A binder at this site on a DUF4440 domain-containing protein from Bacillaceae faced a mixed chemical problem: aromatic and aliphatic side chains lay beside amides and charged groups, which are costly to strip of water without supplying new partners. The binder was an antibody Fv, numbered here sequentially along each chain. All structures and binding outcomes were computed, and none was measured.

Target sequence: MRLIEEILKEYYQSWNDGFKTKDDSKIRSFMSSSFTGYWAFSDIEKPEVYDYHYDIINVLNQYDGNTIKEFNVISKIERKEGKNFLIIGTETSKITGAIHSAKCMYVWRLENDKWKLVREYIEMEN

Starting Fv: VH: QITLKESGPTLVKPTQTLTLTCTFSGFSSLPSLTMDSWIRQPPGKALEWLALIKYNDKKYNNPSLKSRLTVTKDTSKNQVVLTMTNMDPVDTATYYCARGPYQNVFEYWGQGTLVTVSS VL: DIQMTQSPSSLSTSVGDRVTITCRASQGIDKALAWYQQKPGKAPKLLIYEASTLKSGVASRFSGSGSGTDFTFTISSLQPEDVATYFCQQTLTDLITFGQGTKLEIK

Computed backbone of the complex, before any changes:
Amino acid sequence: MRLIEEILKEYYQSWNDGFKTKDDSKIRSFMSSSFTGYWAFSDIEKPEVYDYHYDIINVLNQYDGNTIKEFNVISKIERKEGKNFLIIGTETSKITGAIHSAKCMYVWRLENDKWKLVREYIEMEN
Amino acid sequence: QITLKESGPTLVKPTQTLTLTCTFSGFSSLPSLTMDSWIRQPPGKALEWLALIKYNDKKYNNPSLKSRLTVTKDTSKNQVVLTMTNMDPVDTATYYCARGPYQNVFEYWGQGTLVTVSS
Amino acid sequence: DIQMTQSPSSLSTSVGDRVTITCRASQGIDKALAWYQQKPGKAPKLLIYEASTLKSGVASRFSGSGSGTDFTFTISSLQPEDVATYFCQQTLTDLITFGQGTKLEIK
């Protein structure tokens, strides 16, 4: 059984590779077909909502290839006898020379012996 | 595919208010930390920044132009609008809109529109 | 307000020559500096950000260096298509300022 920390590291590497290659296939391999995402910032009236079908290639194309994202776990809550994790952490992004951070909540679930990202909430700090 | 297009009047009389619209096409509708700016360039002269509006609706104006500038956005139309009051012949310039995806670095620019201020 | 001063204001040189353009900030901006190329009749194009990082797809003959207040933009071997005006911009603050530009021509 693989540790969830190893899966998180591979997930972020798939994004960092994607910024260079503009290929979303590895990123999508981590996503559940039931995936739902939420994006916000502190004064937003309603979070933006997206699902498994969102256009990841278009997102990758909007970033320079030197973009790097990292994730630091704050809290990890094991559920369903180790088959589900609720994870809270900080995403740090270096984009065109600037550092940005977000607080993130992820739900990861074991589906057919593979860890899948089922849900994310991303709130930009400031 | 990804484009910014400035639209509005090309001739304005002194004292009138200029309104320019920037329309964004080909960008993802998903969340992004966009910073949209208006920048002008008088013929043969340097770039001059006018105004900036961020994804979270925070706004910044060039202090030398003070209250002459208003920048707003309409997310539903993928548009950013500049209003500049009390136009003068010295304001004759090419006006650009530009977008920086996450920082005050402008990766995407419109082709520009020449605005002439003359009686 | 952070003032950006470029030098020289214009430069005429030969294909294959090394070109150096400088930019000075009125106060320390660390590495928060970008370089743009603007060809006649066109909008500016981003070449370099964070003082020395080439944007993806930009030719390797372009380079940037510097930190603090003094910055240098270099074209290692001038090509005919490099005829343009070059601008620096501080990227530290939300009150955007550009250098006055350097017009580059070929003899």

In the starting model, CDR-H1 lay across target W39, Y50 and the helix bearing N58 and Q62. CDR-H3 reached target A98 and H100, and the light chain met the loops around D64 and T96. Each variant was built on, and compared with, the incumbent, the best design up to that point.

## Variant 1: light-chain L54->K

For the light-chain L54->K variant, binding probably persisted unchanged. This CDR-L2 position hydrogen-bonded to target N66 through its backbone, which lysine did as well as leucine. The starting design remained the incumbent.

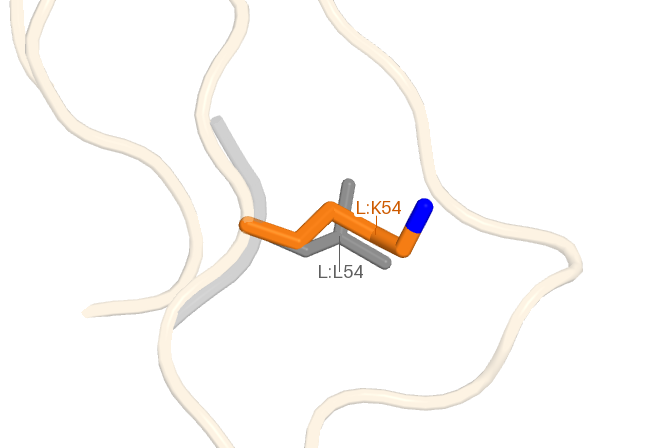
Light-chain L54->K, with the old side chain gray and the new orange; target residues, blue in close-ups, are too distant to appear here. In every panel, a dashed line is a polar contact in that particular model; the discussion ignores those that don't recur across predictions.

## Variant 2: light-chain Y49->V

Light-chain Y49->V probably left the Fv binding less tightly. The framework tyrosine had hydrogen-bonded to target D64 and N66 and rested against D64 and T96. Valine lacks both the reach and the hydroxyl, a plausible cause, although the variant could not be placed reliably on the target. Tyrosine stayed.

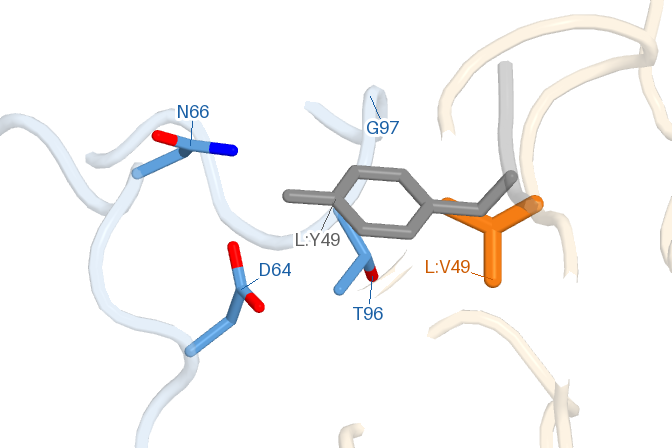
Light-chain Y49->V beside target D64, N66, T96 and G97.

## Variant 3: heavy-chain Q103->S

With heavy-chain Q103->S engineered in, the Fv was predicted to be a far tighter partner. In CDR-H3, glutamine had leaned on target A98, whereas serine hydrogen-bonded to T96. Heavy-chain V105 also gained contact with T96, and heavy-chain S28 with target V59 and Q62, while heavy-chain Y55 and Y102 lost their packing against W39 and H100, respectively. The short hydroxyl side chain may have let the loop settle more favorably. This variant became the incumbent.

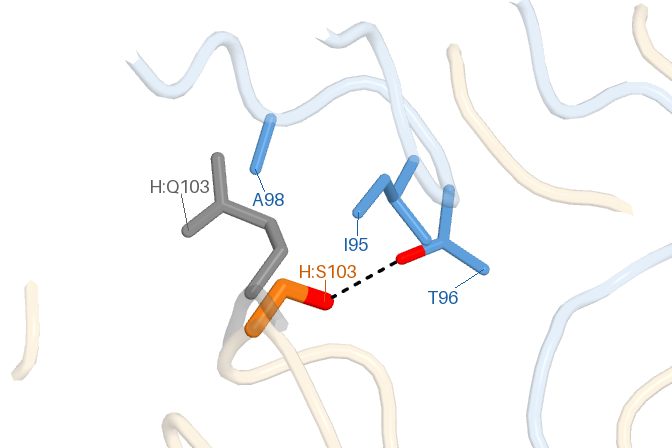
Heavy-chain Q103->S with target I95, T96 and A98.

## Variant 4: light-chain K55->N

With light-chain K55->N, the Fv was expected to bind less avidly. Both residues only grazed target D64, but the swap removed a CDR-L2 positive charge that may have complemented that acid. Heavy-chain G26 and Y108 also lost hydrogen bonds to target N58 and N61, and heavy-chain E107 lost contact with T96. Lysine was retained.

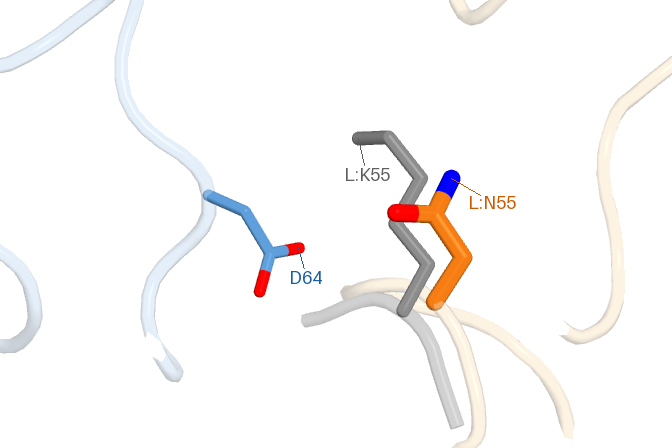
Light-chain K55->N near target D64.

## Variant 5: heavy-chain P31->V

Once heavy-chain P31->V was introduced, the modelled Fv bound about as before. Proline in CDR-H1 had packed against target W39, which valine scarcely reached, suggesting that this contact contributed little. The swap was not kept.

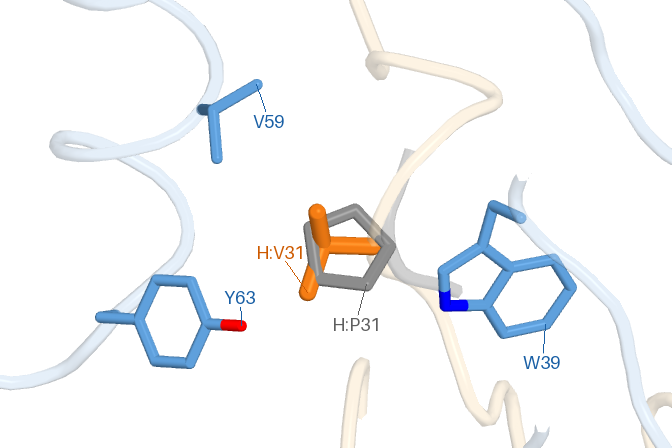
Heavy-chain P31->V with target W39, V59 and Y63.

## Variant 6: light-chain L54->V

As for light-chain L54->V, predicted binding resembled the incumbent's. The backbone hydrogen bond to target N66 survived, as it had with lysine, so the side chain appeared to matter little. Leucine stayed.

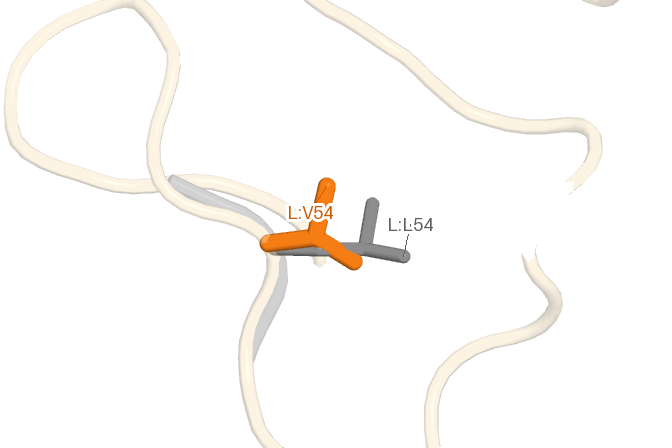
Light-chain L54->V, with no target residue near enough to draw.

## Variant 7: heavy-chain E107->M

For the heavy-chain E107->M variant, predicted binding improved. The CDR-H3 glutamate had touched target T96 but held its negative charge close to D64. Methionine instead packed against target Y63 and D64, likely replacing repulsion with useful contact. Heavy-chain I2 and P101 gained packing against target Q62 and Y63, respectively, and the backbone hydrogen bond of heavy-chain S28 moved from Q62 to N58. The swap was carried forward.

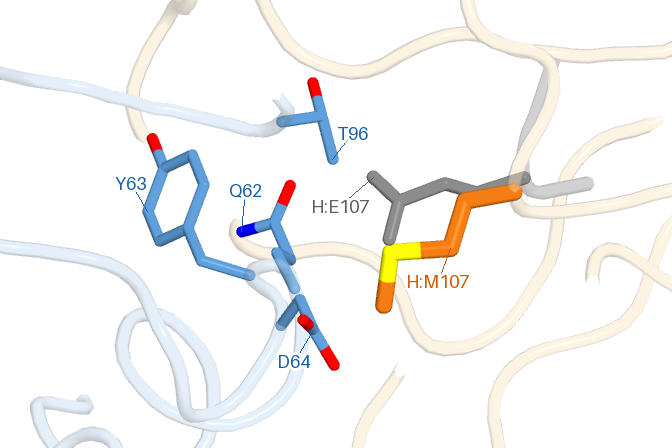
Heavy-chain E107->M among target Q62, Y63, D64 and T96.

## Variant 8: heavy-chain Y102->R

Heavy-chain Y102->R probably left the Fv binding less tightly. The CDR-H3 tyrosine had lain against target Y63, I95 and H100, with a backbone hydrogen bond to H100. Arginine kept only the H100 packing, and heavy-chain Y108 lost its hydrogen bond to target Q62. New contacts from neighboring residues to target I95 and T96 apparently could not replace a ring suited to this largely nonpolar patch. Tyrosine was retained.

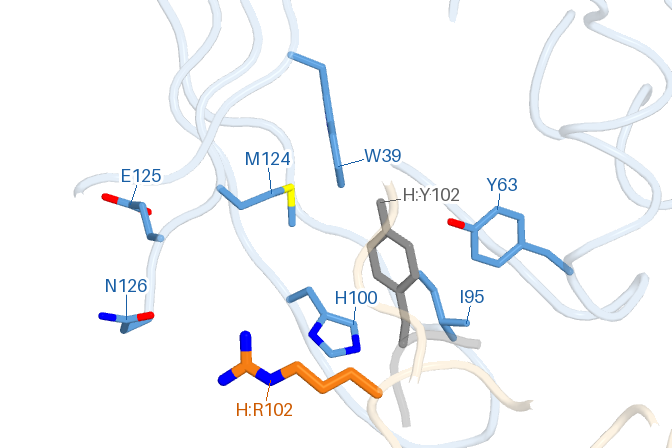
Heavy-chain Y102->R with target residues including Y63, I95, H100 and M124.

## Variant 9: heavy-chain F27->Y

With heavy-chain F27->Y built in, the target was predicted to find the Fv an essentially unchanged partner. Phenylalanine had packed against target Q62, while tyrosine merely brushed N58. Nearby in CDR-H1, L30 and P31 traded partners among target E48, Y50 and Y54, suggesting a comparable alternative fit. The incumbent stood.

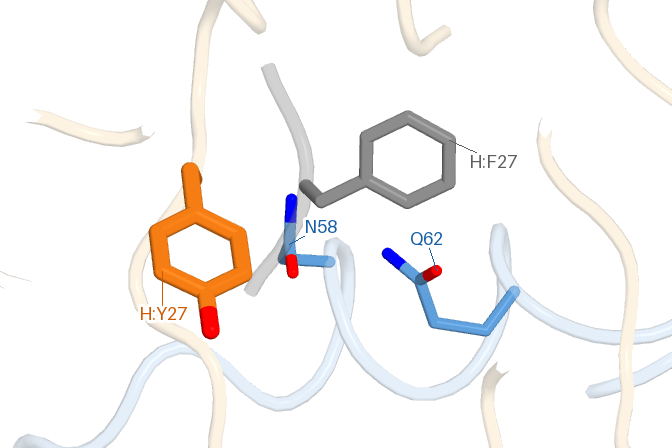
Heavy-chain F27->Y beside target N58 and Q62.

## Variant 10: heavy-chain S32->V

With heavy-chain S32->V, the Fv was expected to bind much as before. Serine had skimmed target W39, Q62 and Y63, and valine packed against V59, Q62 and Y63. Losses may have offset this gain: heavy-chain I2 left target Q62, and heavy-chain L30 exchanged Y50 and Y54 for W39 and E48. Serine stayed.

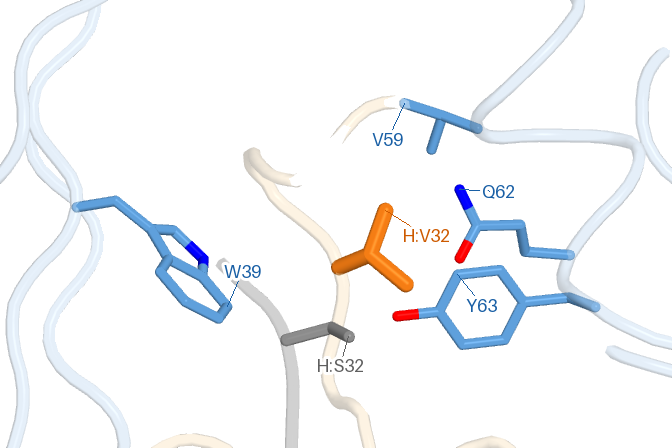
Heavy-chain S32->V with target W39, V59, Q62 and Y63.

## Variant 11: heavy-chain P101->L

Once heavy-chain P101->L was introduced, the modelled Fv bound more tightly. Proline had contacted target Y63 alone, whereas leucine spanned Q62 and Y63, and heavy-chain S28 regained its backbone hydrogen bond to Q62. A longer aliphatic side chain plausibly fitted the space between CDR-H3 and the end of the target helix better. This became the incumbent.

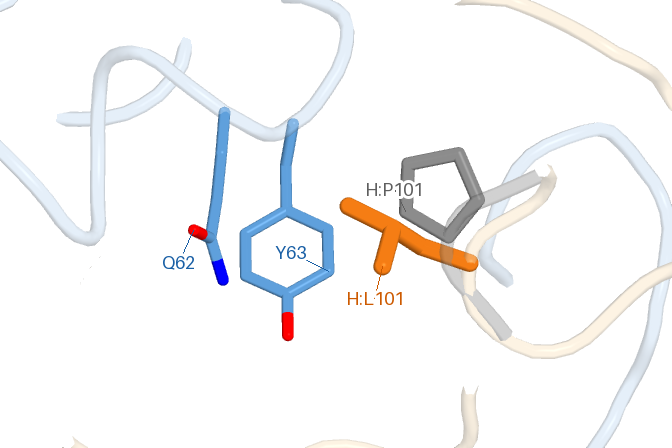
Heavy-chain P101->L beside target Q62 and Y63.

## Variant 12: heavy-chain S28->T

In the case of heavy-chain S28->T, computed binding stayed near the incumbent's. Threonine preserved the packing against target V59 and the backbone hydrogen bond to Q62. Its added packing against Q62 brought no evident benefit, and serine was kept.

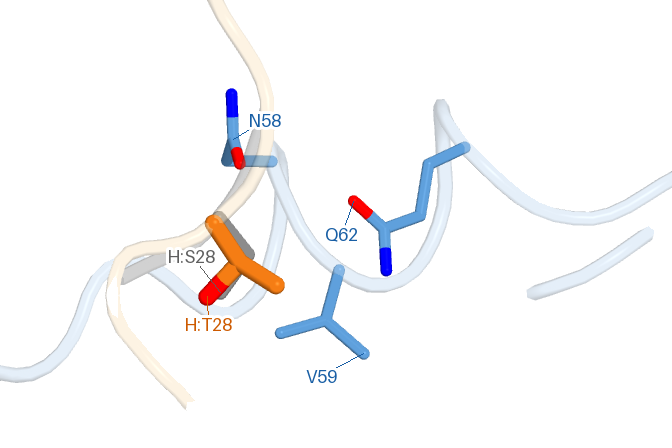
Heavy-chain S28->T with target N58, V59 and Q62.

## Variant 13: light-chain S56->D

For the light-chain S56->D variant, binding probably remained unchanged. Aspartate kept the backbone hydrogen bond to target D64 but gave up serine's side-chain bonds to D64 and G65, resting against G65 instead. The contacts did not explain why these losses, and an acid near D64, were tolerated. The swap was set aside.

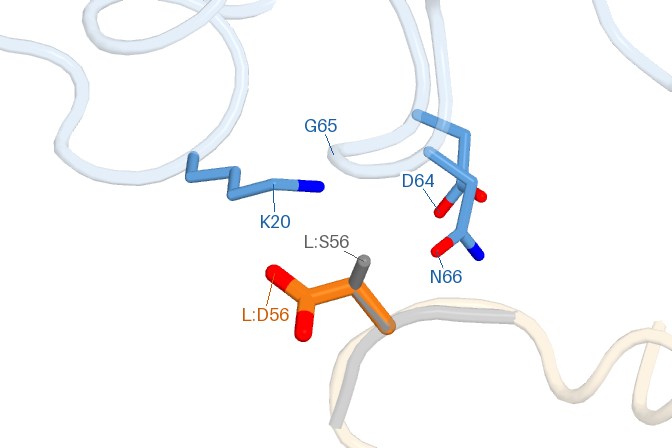
Light-chain S56->D with target K20, D64, G65 and N66.

## Variant 14: heavy-chain L101->W

Heavy-chain L101->W probably left the Fv binding less tightly. Tryptophan contacted target Q62 and Y63 as leucine had, but heavy-chain Y108 lost its hydrogen bond to the Q62 backbone. Although heavy-chain I2 and S103 gained contacts, the bulky indole may have strained a space that leucine filled well. Leucine stayed.

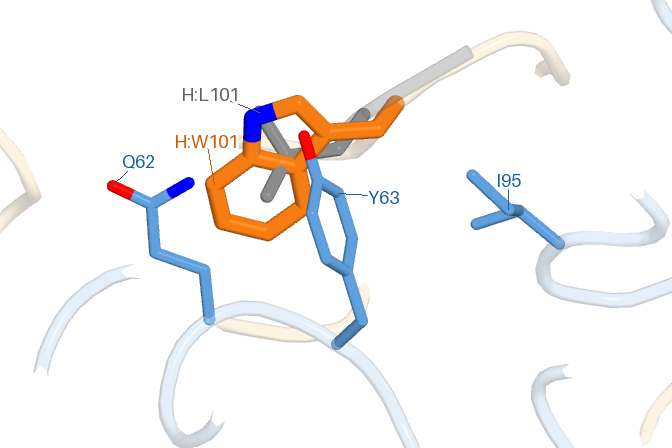
Heavy-chain L101->W with target Q62, Y63 and I95.

## Variant 15: heavy-chain P31->Y

With heavy-chain P31->Y engineered in, the Fv was predicted to be much the same partner. Proline had touched target W39 and E48. Tyrosine nestled among target W15, W39, Y50, Y54, V59 and I122 and hydrogen-bonded to Y50, Y54, E120 and, through its backbone, Y63, while heavy-chain L33 lost contact with H100. The richer contacts left the flat outcome unexplained, and proline was retained.

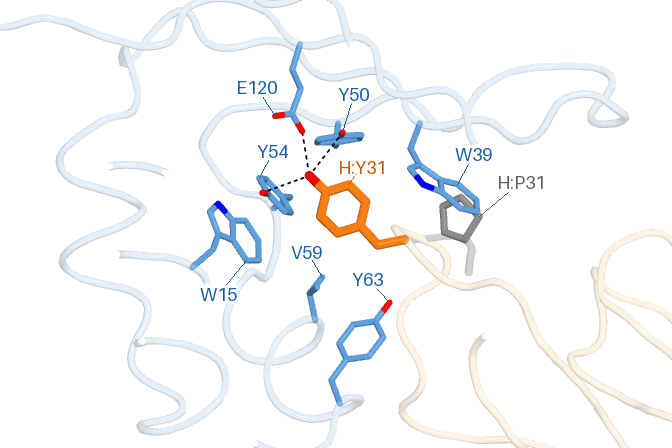
Heavy-chain P31->Y, with the old binder overlaid on the new pose, among target W15, W39, Y50, Y54 and E120.

## Variant 16: heavy-chain L33->M

With heavy-chain L33->M, the Fv was expected to bind about as before. Methionine kept leucine's contact with target H100 and exchanged W39 and M124 for F41, apparently an even trade of nonpolar surface. The incumbent stood.

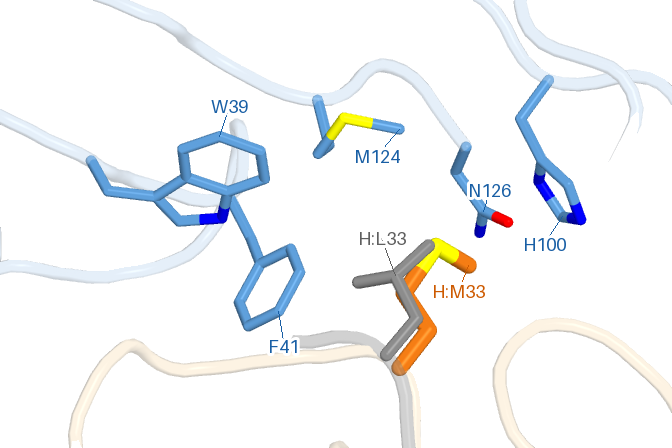
Heavy-chain L33->M with target W39, F41, H100 and M124.

## Variant 17: heavy-chain L30->I

Once heavy-chain L30->I was introduced, modelled binding was essentially unchanged. Isoleucine maintained the packing against target Y50 and Y54 and added W39. Either isomer seemed to suit these aromatic rings, and leucine stayed.

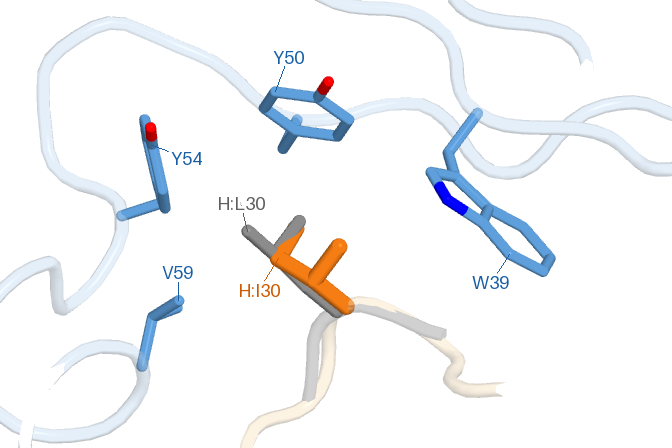
Heavy-chain L30->I with target W39, Y50, Y54 and V59.

## The final design and the target's preferences

The best design carried heavy-chain Q103->S, E107->M and P101->L, all in CDR-H3, and was predicted to bind far better than the start, with a confidently modelled interface.

Final Fv: VH: QITLKESGPTLVKPTQTLTLTCTFSGFSSLPSLTMDSWIRQPPGKALEWLALIKYNDKKYNNPSLKSRLTVTKDTSKNQVVLTMTNMDPVDTATYYCARGLYSNVFMYWGQGTLVTVSS VL: DIQMTQSPSSLSTSVGDRVTITCRASQGIDKALAWYQQKPGKAPKLLIYEASTLKSGVASRFSGSGSGTDFTFTISSLQPEDVATYFCQQTLTDLITFGQGTKLEIK

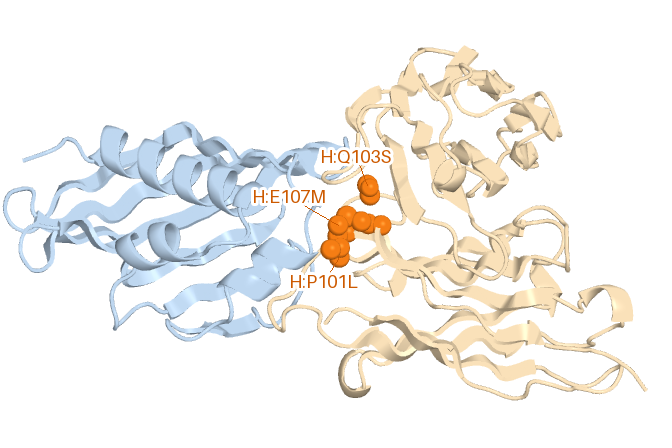
The final complex, with the target pale blue, the binder pale orange and the side chains from heavy-chain P101->L, Q103->S and E107->M as orange spheres.

The predictions favored a CDR-H3 fitted to target Q62, Y63, D64, T96 and H100. On the heavy chain, that meant a medium aliphatic side chain at 101, tyrosine at 102, a small hydrogen-bonding residue at 103 and an uncharged, nonpolar one at 107. On the light chain, they favored Y49, bonding to target D64 and N66, and a positive K55 near D64.

CDR-H1 covered the target's aromatic patch and helix but tolerated every swap tried, and extra contacts there brought no predicted gain. Light-chain 54 and 56, which kept their backbone hydrogen bonds, were similarly permissive. The predictions argued against glutamate at heavy-chain 107, glutamine at 103, arginine at 102 and either proline or tryptophan at 101, and against giving up the light-chain Y49 ring or K55 charge.